The surface this minibinder covered was the exposed edge of a β-sheet, together with the helix beside it and a charged loop at its end. It belonged to a bacterial thiamine-binding protein domain-containing protein. Every structure and outcome here was computed rather than measured, with binding predicted from a model's assessment of the interface.

The target's sequence was: MAVVEISVTPLGTGTPSVSEYVAECLKIVQESGLSYQLTPMGTILEGEIEDILAVVQRMHQAPFAAGAVRVSTLIKIDDRRDRADHSMAGKMASVTKRLGKP

The starting binder's sequence was: SNDGDEEPVATEATGKLKDGDHVADLNVVVVRYKNEKGEEVYGADALLIITPADDPDDPLYRVLMTLYYGKKTIEEAKEAARAKARYVVEILLQ

Co-folded model of the target and the binder:
């Protein structure tokens, strides 16, 4: 179980088409069935790393089909296997627990 | 968790490795920390940069990895980071 943040940046496109590339990437994420959270800086996915990276590859490729000449993708992988609270829900639960203690 | 107990203890740079039309460059920082049982274990912070072989200043993927698997030794943490990086490269470049 990993938590991954992804930011896909298509390059060499016109200003109006940037929203379309973001929307296309979100459609790919929604169709994947993975738990996700959209943020202003990107998309957070939760699941098995193999499943997440397959989605990321599709997200990276999609802007090329829409006319991008280059795509730069930032991927932040948080893969801790020594703690039960690694998921997005578990990370929030850990914070809440700490705030509830003196 | 005590954030002051997470200490960088080793580094590794693999150098640029060609993978077809791409180059992968992995840098690893091994981090010593305490697991939930209070035992001293090792993980890794890693940066993997994948670039076109003919354009090294234009990364296609920049992969920041926090790989805290609670390894018993520094070398095991390095091996885990290298193995994960190879796996990431395989999937992203298929």
């Amino acid at each position: 179980m990993a938590v991954v943040e992804i930011s896909v940046t298509p390059l060499g496109t016109g200003t109006p088409s940037v929203s379309e590339y973001v929307a296309e990437c979100l459609k790919i994420v929604q169709e994947s069935g993975l738990s996700y959270q959209l943020t202003p800086m990107g998309t957070i996915l939760e699941g098995e790393i193999e499943d997440i990276l397959a989605v990321v590859q599709r997200m990276h490729q999609a802007p090329f089909a829409a006319g991008a000449v280059r795509v730069s993708t930032l991927i932040k992988i948080d893969d801790r296997r020594d703690r039960a609270d690694h998921s997005m829900a578990g990370k929030m639960a850990s914070v809440t627990k700490r705030l509830g203690k003196p | 968790s005590n954030d002051g107990d997470e200490e960088p203890v080793a580094t590794e740079a693999t150098g640029k490795l060609k993978d077809g039309d791409h180059v992968a460059d992995l840098n690893v920082v091994v981090v010593r920390y305490k697991n939930e049982k209070g035992e001293e274990v090792y993980g890794a912070d890693a940066l993997l940069i994948i670039t076109p072989a003919d354009d090294p200043d234009d990364p296609l993927y920049r992969v920041l990895m926090t790989l805290y698997y609670g390894k018993k030794t520094i070398e095991e943490a390095k091996e885990a980071a290298r193995a994960k990086a190879r796996y990431v490269v395989e999937i992203l470049l298929q």

The binder's fourth strand, residues 60 to 68, paired through backbone hydrogen bonds with the target from T73 to R81. Its helix lay against the target's I49, E50 and L53. Each mutant was made from the best binder so far, which we will call the parent, and compared with it.

We begin with D58W+Y61T. The binder's D58 had formed a salt bridge with target R70, while its Y61 lay against target H60, T73 and I75. The pair was predicted to diminish binding sharply. W58 touched target L11 and R70 but offered no charge, and T61 kept only I75. Losing either the salt bridge or the broad aromatic contact could have been responsible.

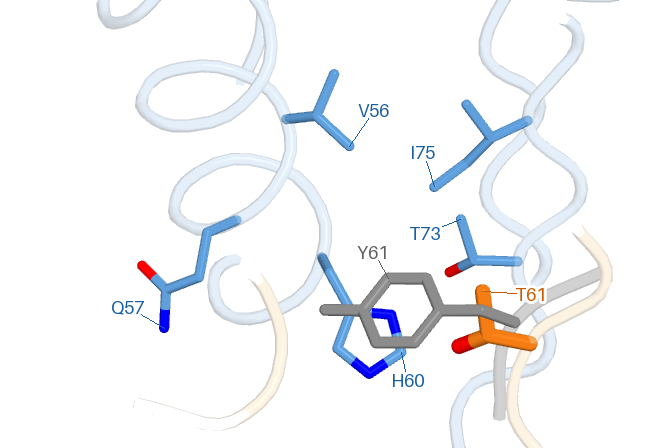
Y61T is shown near target H60, T73 and I75, with the old side chain gray, the new one orange and target residues blue. The close-ups each come from a single predicted structure, whose polar contacts are dashed; the text follows the consensus of the predictions, so the two can differ.

In P59I+Y68F, the outgoing proline had a backbone hydrogen bond to target S72, and the tyrosine rested on target R80 while its backbone paired with D79 and R81. The prediction was a boost in binding, so this mutant became the parent. Both new residues kept those contacts. Elsewhere, binder R62 gained contact with target L74 and binder D58 lost its salt bridge, a trade that did not clearly explain the gain.

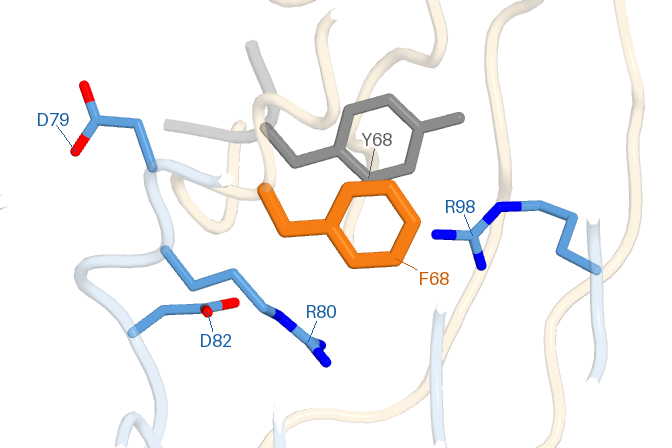
Y68F is shown with target D79, R80, D82 and R98.

Y61S+T66N replaced the tyrosine spanning target H60, T73 and I75, and a threonine that touched target D78 and paired with I77 and D79. Predicted binding diminished. N66 preserved the threonine's contacts, whereas S61 only grazed T73 and neighbouring binder residues lost contacts along the strand. The missing ring was the likelier cause.

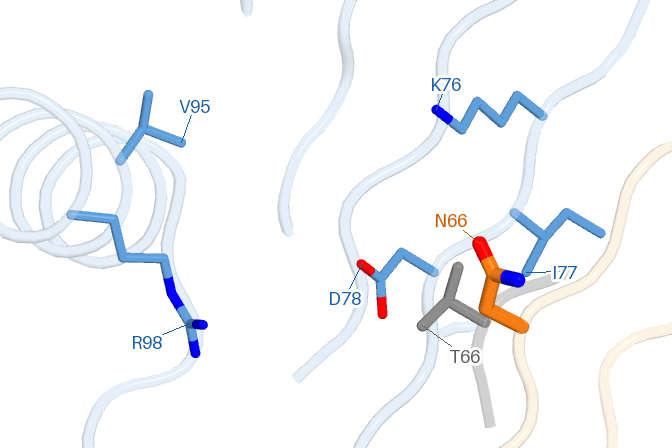
T66N appears beside target K76, I77 and D78.

D45I+G70Y changed an aspartate in the binder's third strand, which had no lasting target contact, and a loop glycine that brushed target D82. Together they were predicted to diminish binding. I45 still had no partner, and Y70 leaned on target R81, but binder E6 and E36 lost polar links to target R80 and A84. Perhaps the loop needed glycine's flexibility, although neither replacement was tested alone.

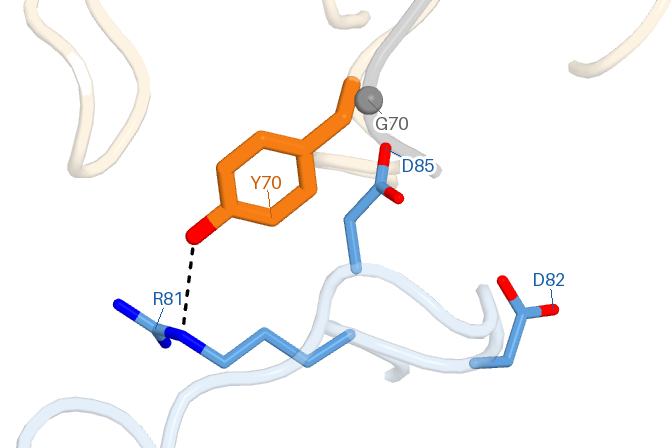
G70Y is drawn with target R81, D82 and D85.

D5H altered a loop residue near the binder's amino terminus that made no consistent contact. Predicted binding stayed about level, and the parent was retained. The histidine did not engage the target either, which probably explained the indifference.

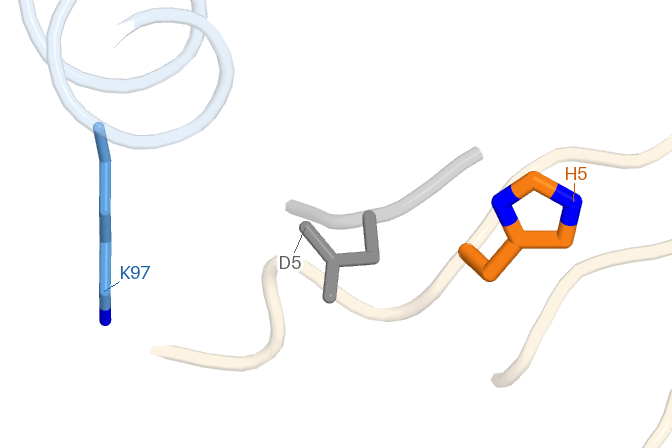
D5H is shown with target K97.

F68H+Q94E replaced the ring resting on target R80 and the terminal glutamine, whose backbone hydrogen-bonded to target Q57. This made little difference to predicted binding, and neither replacement was kept. H68 maintained the backbone pairing and the R80 contact, while E94 scarcely reached Q57, suggesting that the terminal hydrogen bond was dispensable.

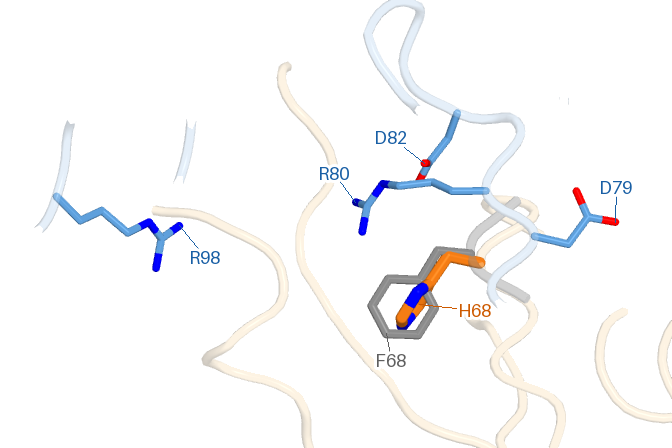
F68H appears among target D79, R80 and D82.

L60V+L67F+V88S+L92F involved both strand and helix. Binder L60 had paired with target T73, and L67 had skimmed target D79. In the helix, V88 had touched target L53, while L92 met target I75 and Q57. Binding was predicted to diminish severely, and the mutant could not be placed reliably on the target. A polar serine facing the nonpolar L53 was one plausible cause among the four changes.

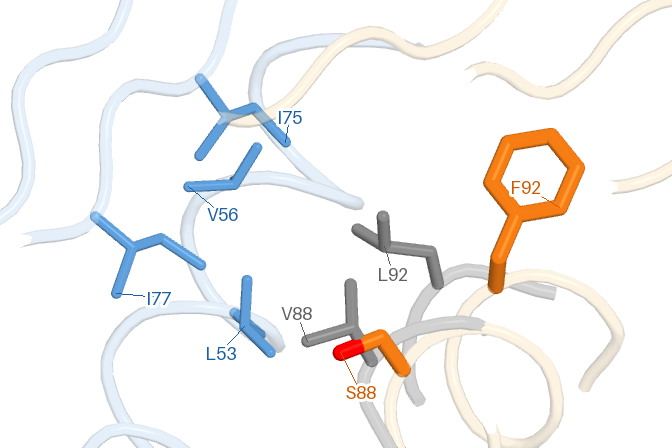
L92F and V88S are laid onto the parent's pose near target L53, V56, I75 and I77.

L64F exchanged a strand leucine that lay across target L74 and K76, its backbone bonded to I75 and I77. The prediction hardly moved, so leucine stayed. Phenylalanine made the same contacts, and its extra bulk apparently bought nothing.

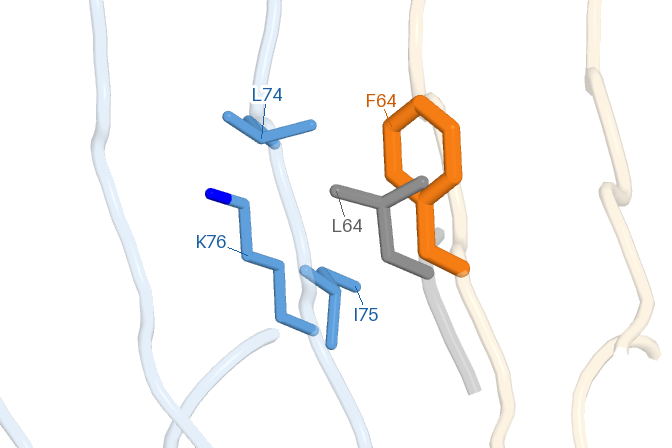
L64F is drawn against target L74, I75 and K76.

F68R replaced the phenylalanine lying on target R80 at the end of the paired strand. This single replacement was predicted to boost binding and was carried forward. R68 kept the backbone bonds to target D79 and R81 and still lay against R80, despite their like charges. Arginines can stack, and nearby target aspartates might have offset the repulsion, but the contacts alone did not explain the gain.

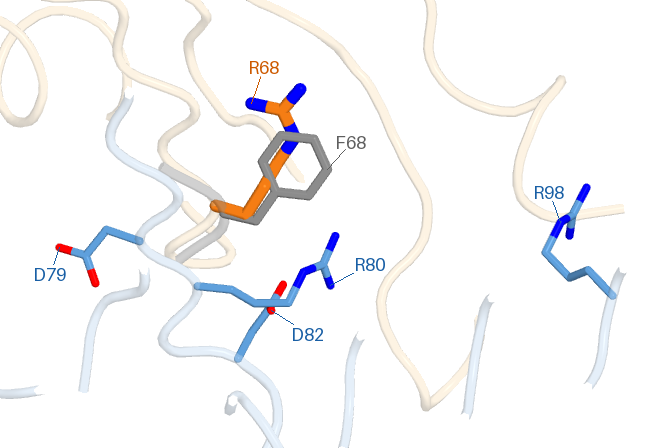
F68R is shown with target D79, R80, D82 and R98.

Next came D3T+I59S+V88E+L92V. Binder D3 had formed a salt bridge with target R98, and I59 a backbone hydrogen bond with target S72. Both helix residues had touched target L53, with L92 also reaching I75. Predicted binding was greatly diminished, and no dependable bound arrangement emerged. Burying a charge is costly, so the glutamate facing L53 was a reasonable suspect.

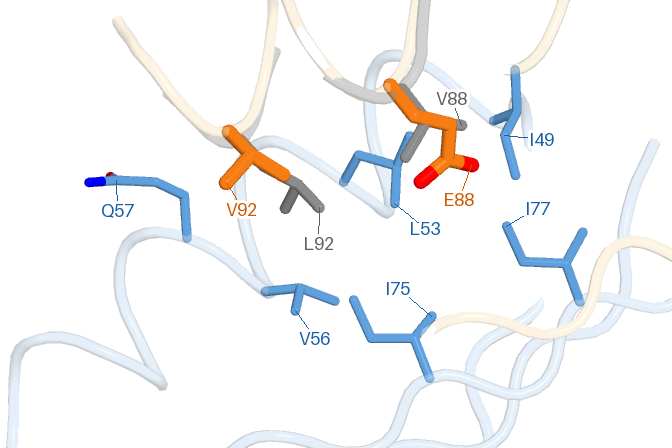
L92V and V88E are overlaid on the parent's pose beside target I49, L53, V56 and I75.

In E6D+L60F+Y87R+L92V, the original E6 had brushed target R80, and L60 had paired with target T73. Binder Y87 had touched target I49 and hydrogen-bonded to E50, while L92 met target L53 and I75. Binding was predicted to remain much the same, and the parent stood. D6 had no stable contact, F60 kept the backbone bond, R87 lay against E50, and V92 only grazed the target. This tolerance of V92 suggested that it had not caused the previous collapse by itself.

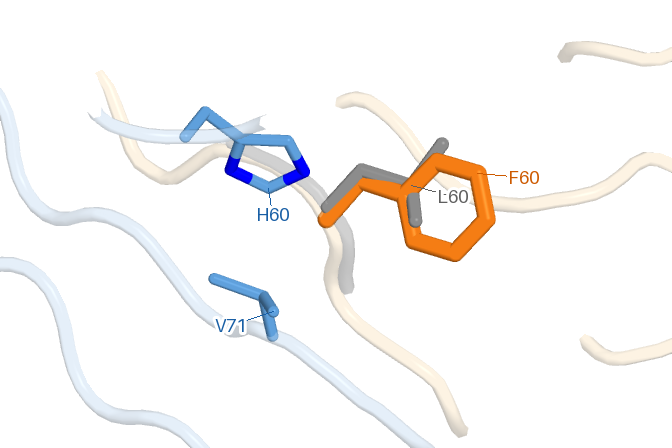
L60F appears with target H60 and V71.

D3E+R68Y changed the aspartate bridging to target R98 and the arginine lying on target R80. The result was diminished predicted binding. E3 lost the bridge, Y68 touched target R83 without the former backbone pairing, and binder Y33 let go of target D82. Tyrosine had paired normally at position 68 in the starting binder, so the disruption probably depended on its surroundings.

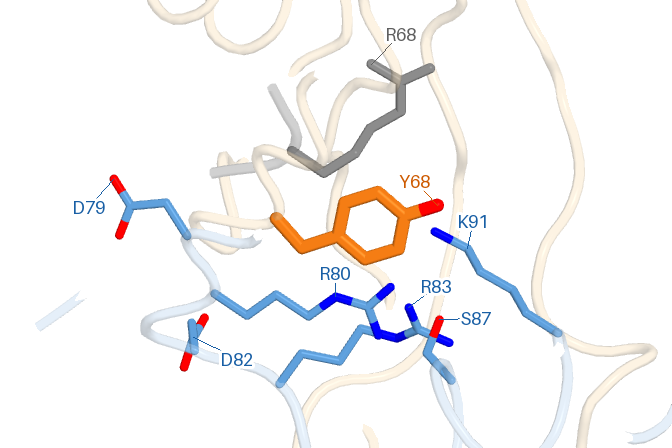
R68Y is drawn near target D79, R80, D82 and R83.

Y61E+L67V replaced the ring covering target H60, T73 and I75, along with a leucine that hardly met target D79. The model predicted that binding would diminish steeply. V67 remained marginal, E61 only skimmed the tyrosine's partners, and binder L92 lost target L53. A carboxylate seemed a poor substitute for an aromatic face on this partly nonpolar patch.

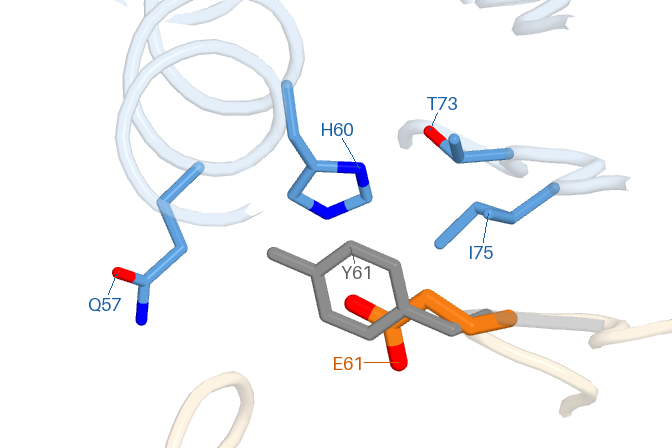
Y61E is shown beside target Q57, H60, T73 and I75.

E36D+Y61L+R68W+V88Y altered a glutamate salt-bridged to target R83, that same tyrosine, the arginine on target R80 and the valine on target L53. These replacements were predicted to diminish binding greatly. Y88 reached target I49, L53 and I77, but D36 lost the bridge, L61 held only T73, and W68 lost its backbone pairing. Wider contact from the helix apparently could not make up for those losses.

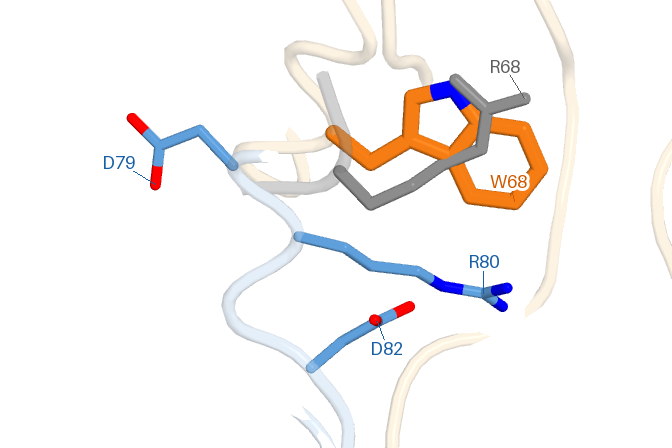
R68W appears with target D79, R80 and D82.

D55Y+L64N changed a loop aspartate with no regular partner and the leucine across target L74 and K76. Predicted binding was essentially unchanged, and the mutant was set aside. Y55 found no partner, while N64 gave up the side-chain contacts but kept its backbone bonds. At position 64, the backbone seemed to matter most.

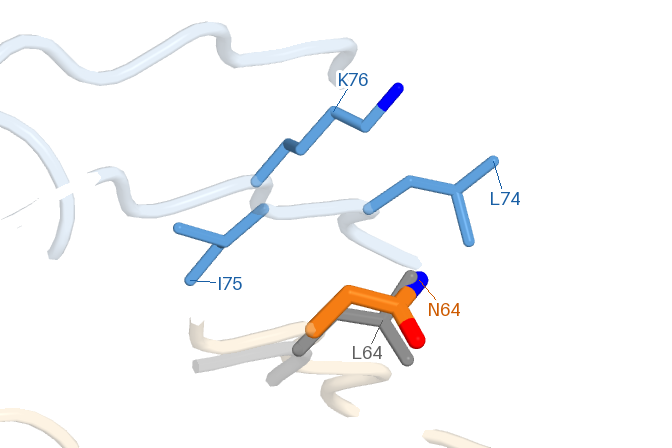
L64N is drawn with target L74, I75 and K76.

In N2Q+T66F+L67N+L92F, the old N2 and L67 had lightly touched target R98 and D79, respectively. Binder T66 had paired with target I77 and D79, and L92 had rested on target L53 and I75. Binding was expected to diminish. Q2 and N67 made little or no contact, F66 kept the pairing, and F92 added target V56. However, binder Y87 traded target I49 and its hydrogen bond to E50 for L53. The bulkier residues may have nudged the helix, but similar Y87 changes had been tolerated in the previous mutant, leaving the cause unclear.

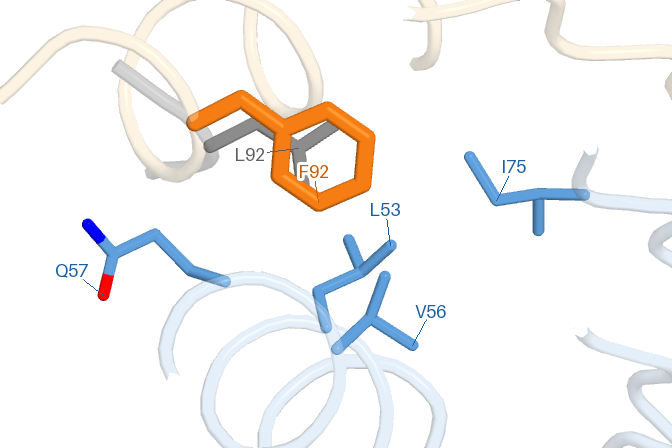
L92F is shown among target L53, V56, Q57 and I75.

R68A replaced the arginine that lay on target R80 and paired with D79 and R81. Alanine was predicted to diminish binding. It retained the backbone bonds and still touched R80, so the difference presumably came from the reach or charge of arginine's side chain.

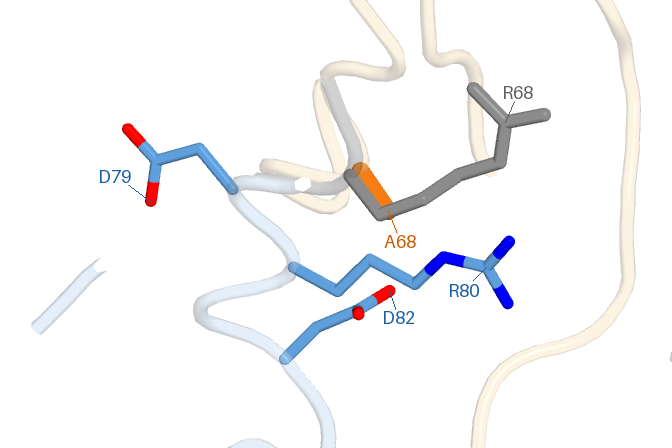
R68A appears beside target D79, R80 and D82.

D3E+L64E+K84M+V88I changed the aspartate bridging to target R98, the leucine on target L74 and K76, a lysine bridging to target D79 near the like-charged R81, and the valine on target L53. The combination was predicted to boost binding and became the parent. E3 lost its bridge, while E64 kept its backbone pairing and lay against K76. M84 now touched target I49, and I88 stayed on L53, joined there by binder Y87. A more hydrophobic helix face plausibly suited this patch, although no replacement could be credited individually.

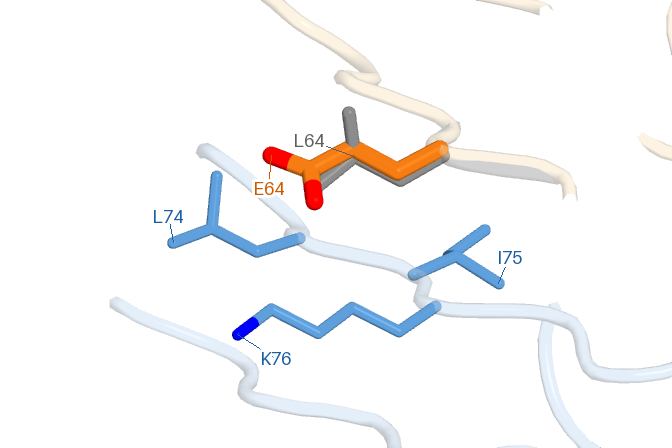
L64E is drawn against target L74, I75 and K76.

That mutant was the best overall, with predicted binding far above that of the start. It carried D3E+P59I+L64E+Y68R+K84M+V88I, and its modelled interface was a confident one.

Its sequence was: SNEGDEEPVATEATGKLKDGDHVADLNVVVVRYKNEKGEEVYGADALLIITPADDPDDILYRVEMTLRYGKKTIEEAKEAARAMARYIVEILLQ

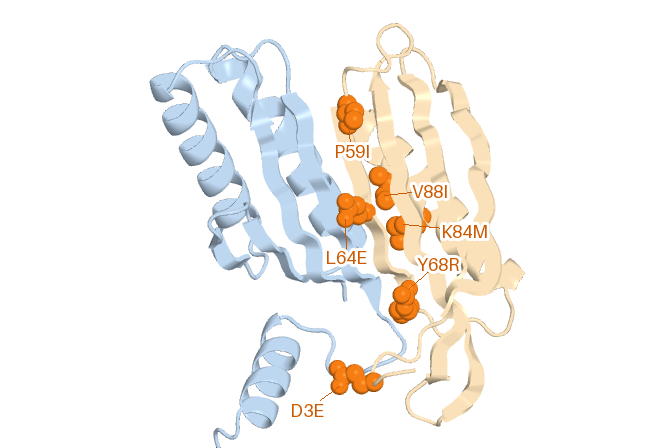
The whole final complex is shown with the target pale blue, the binder pale orange and side chains that differ from the start as orange spheres.

So what did this target want? The predictions favored a binder strand, positions 60 to 68, paired along the target's sheet edge. They favored tyrosine at 61, covering target H60, T73 and I75: every mutant that replaced it fared worse, though always with other changes present. At 68, beside target R80, arginine beat both phenylalanine and alanine in direct comparisons. Position 64 was permissive, accepting nonpolar, polar and acidic side chains while its backbone stayed paired.

On the binder's helix, the predictions favored nonpolar side chains facing target I49 and L53, with methionine at 84 and isoleucine at 88 in the best combination, and leucine or the smaller valine at 92. The things to avoid were losing the ring at 61, breaking the backbone pairing at 68 and, on the evidence of combined replacements, putting a polar or charged side chain at 88.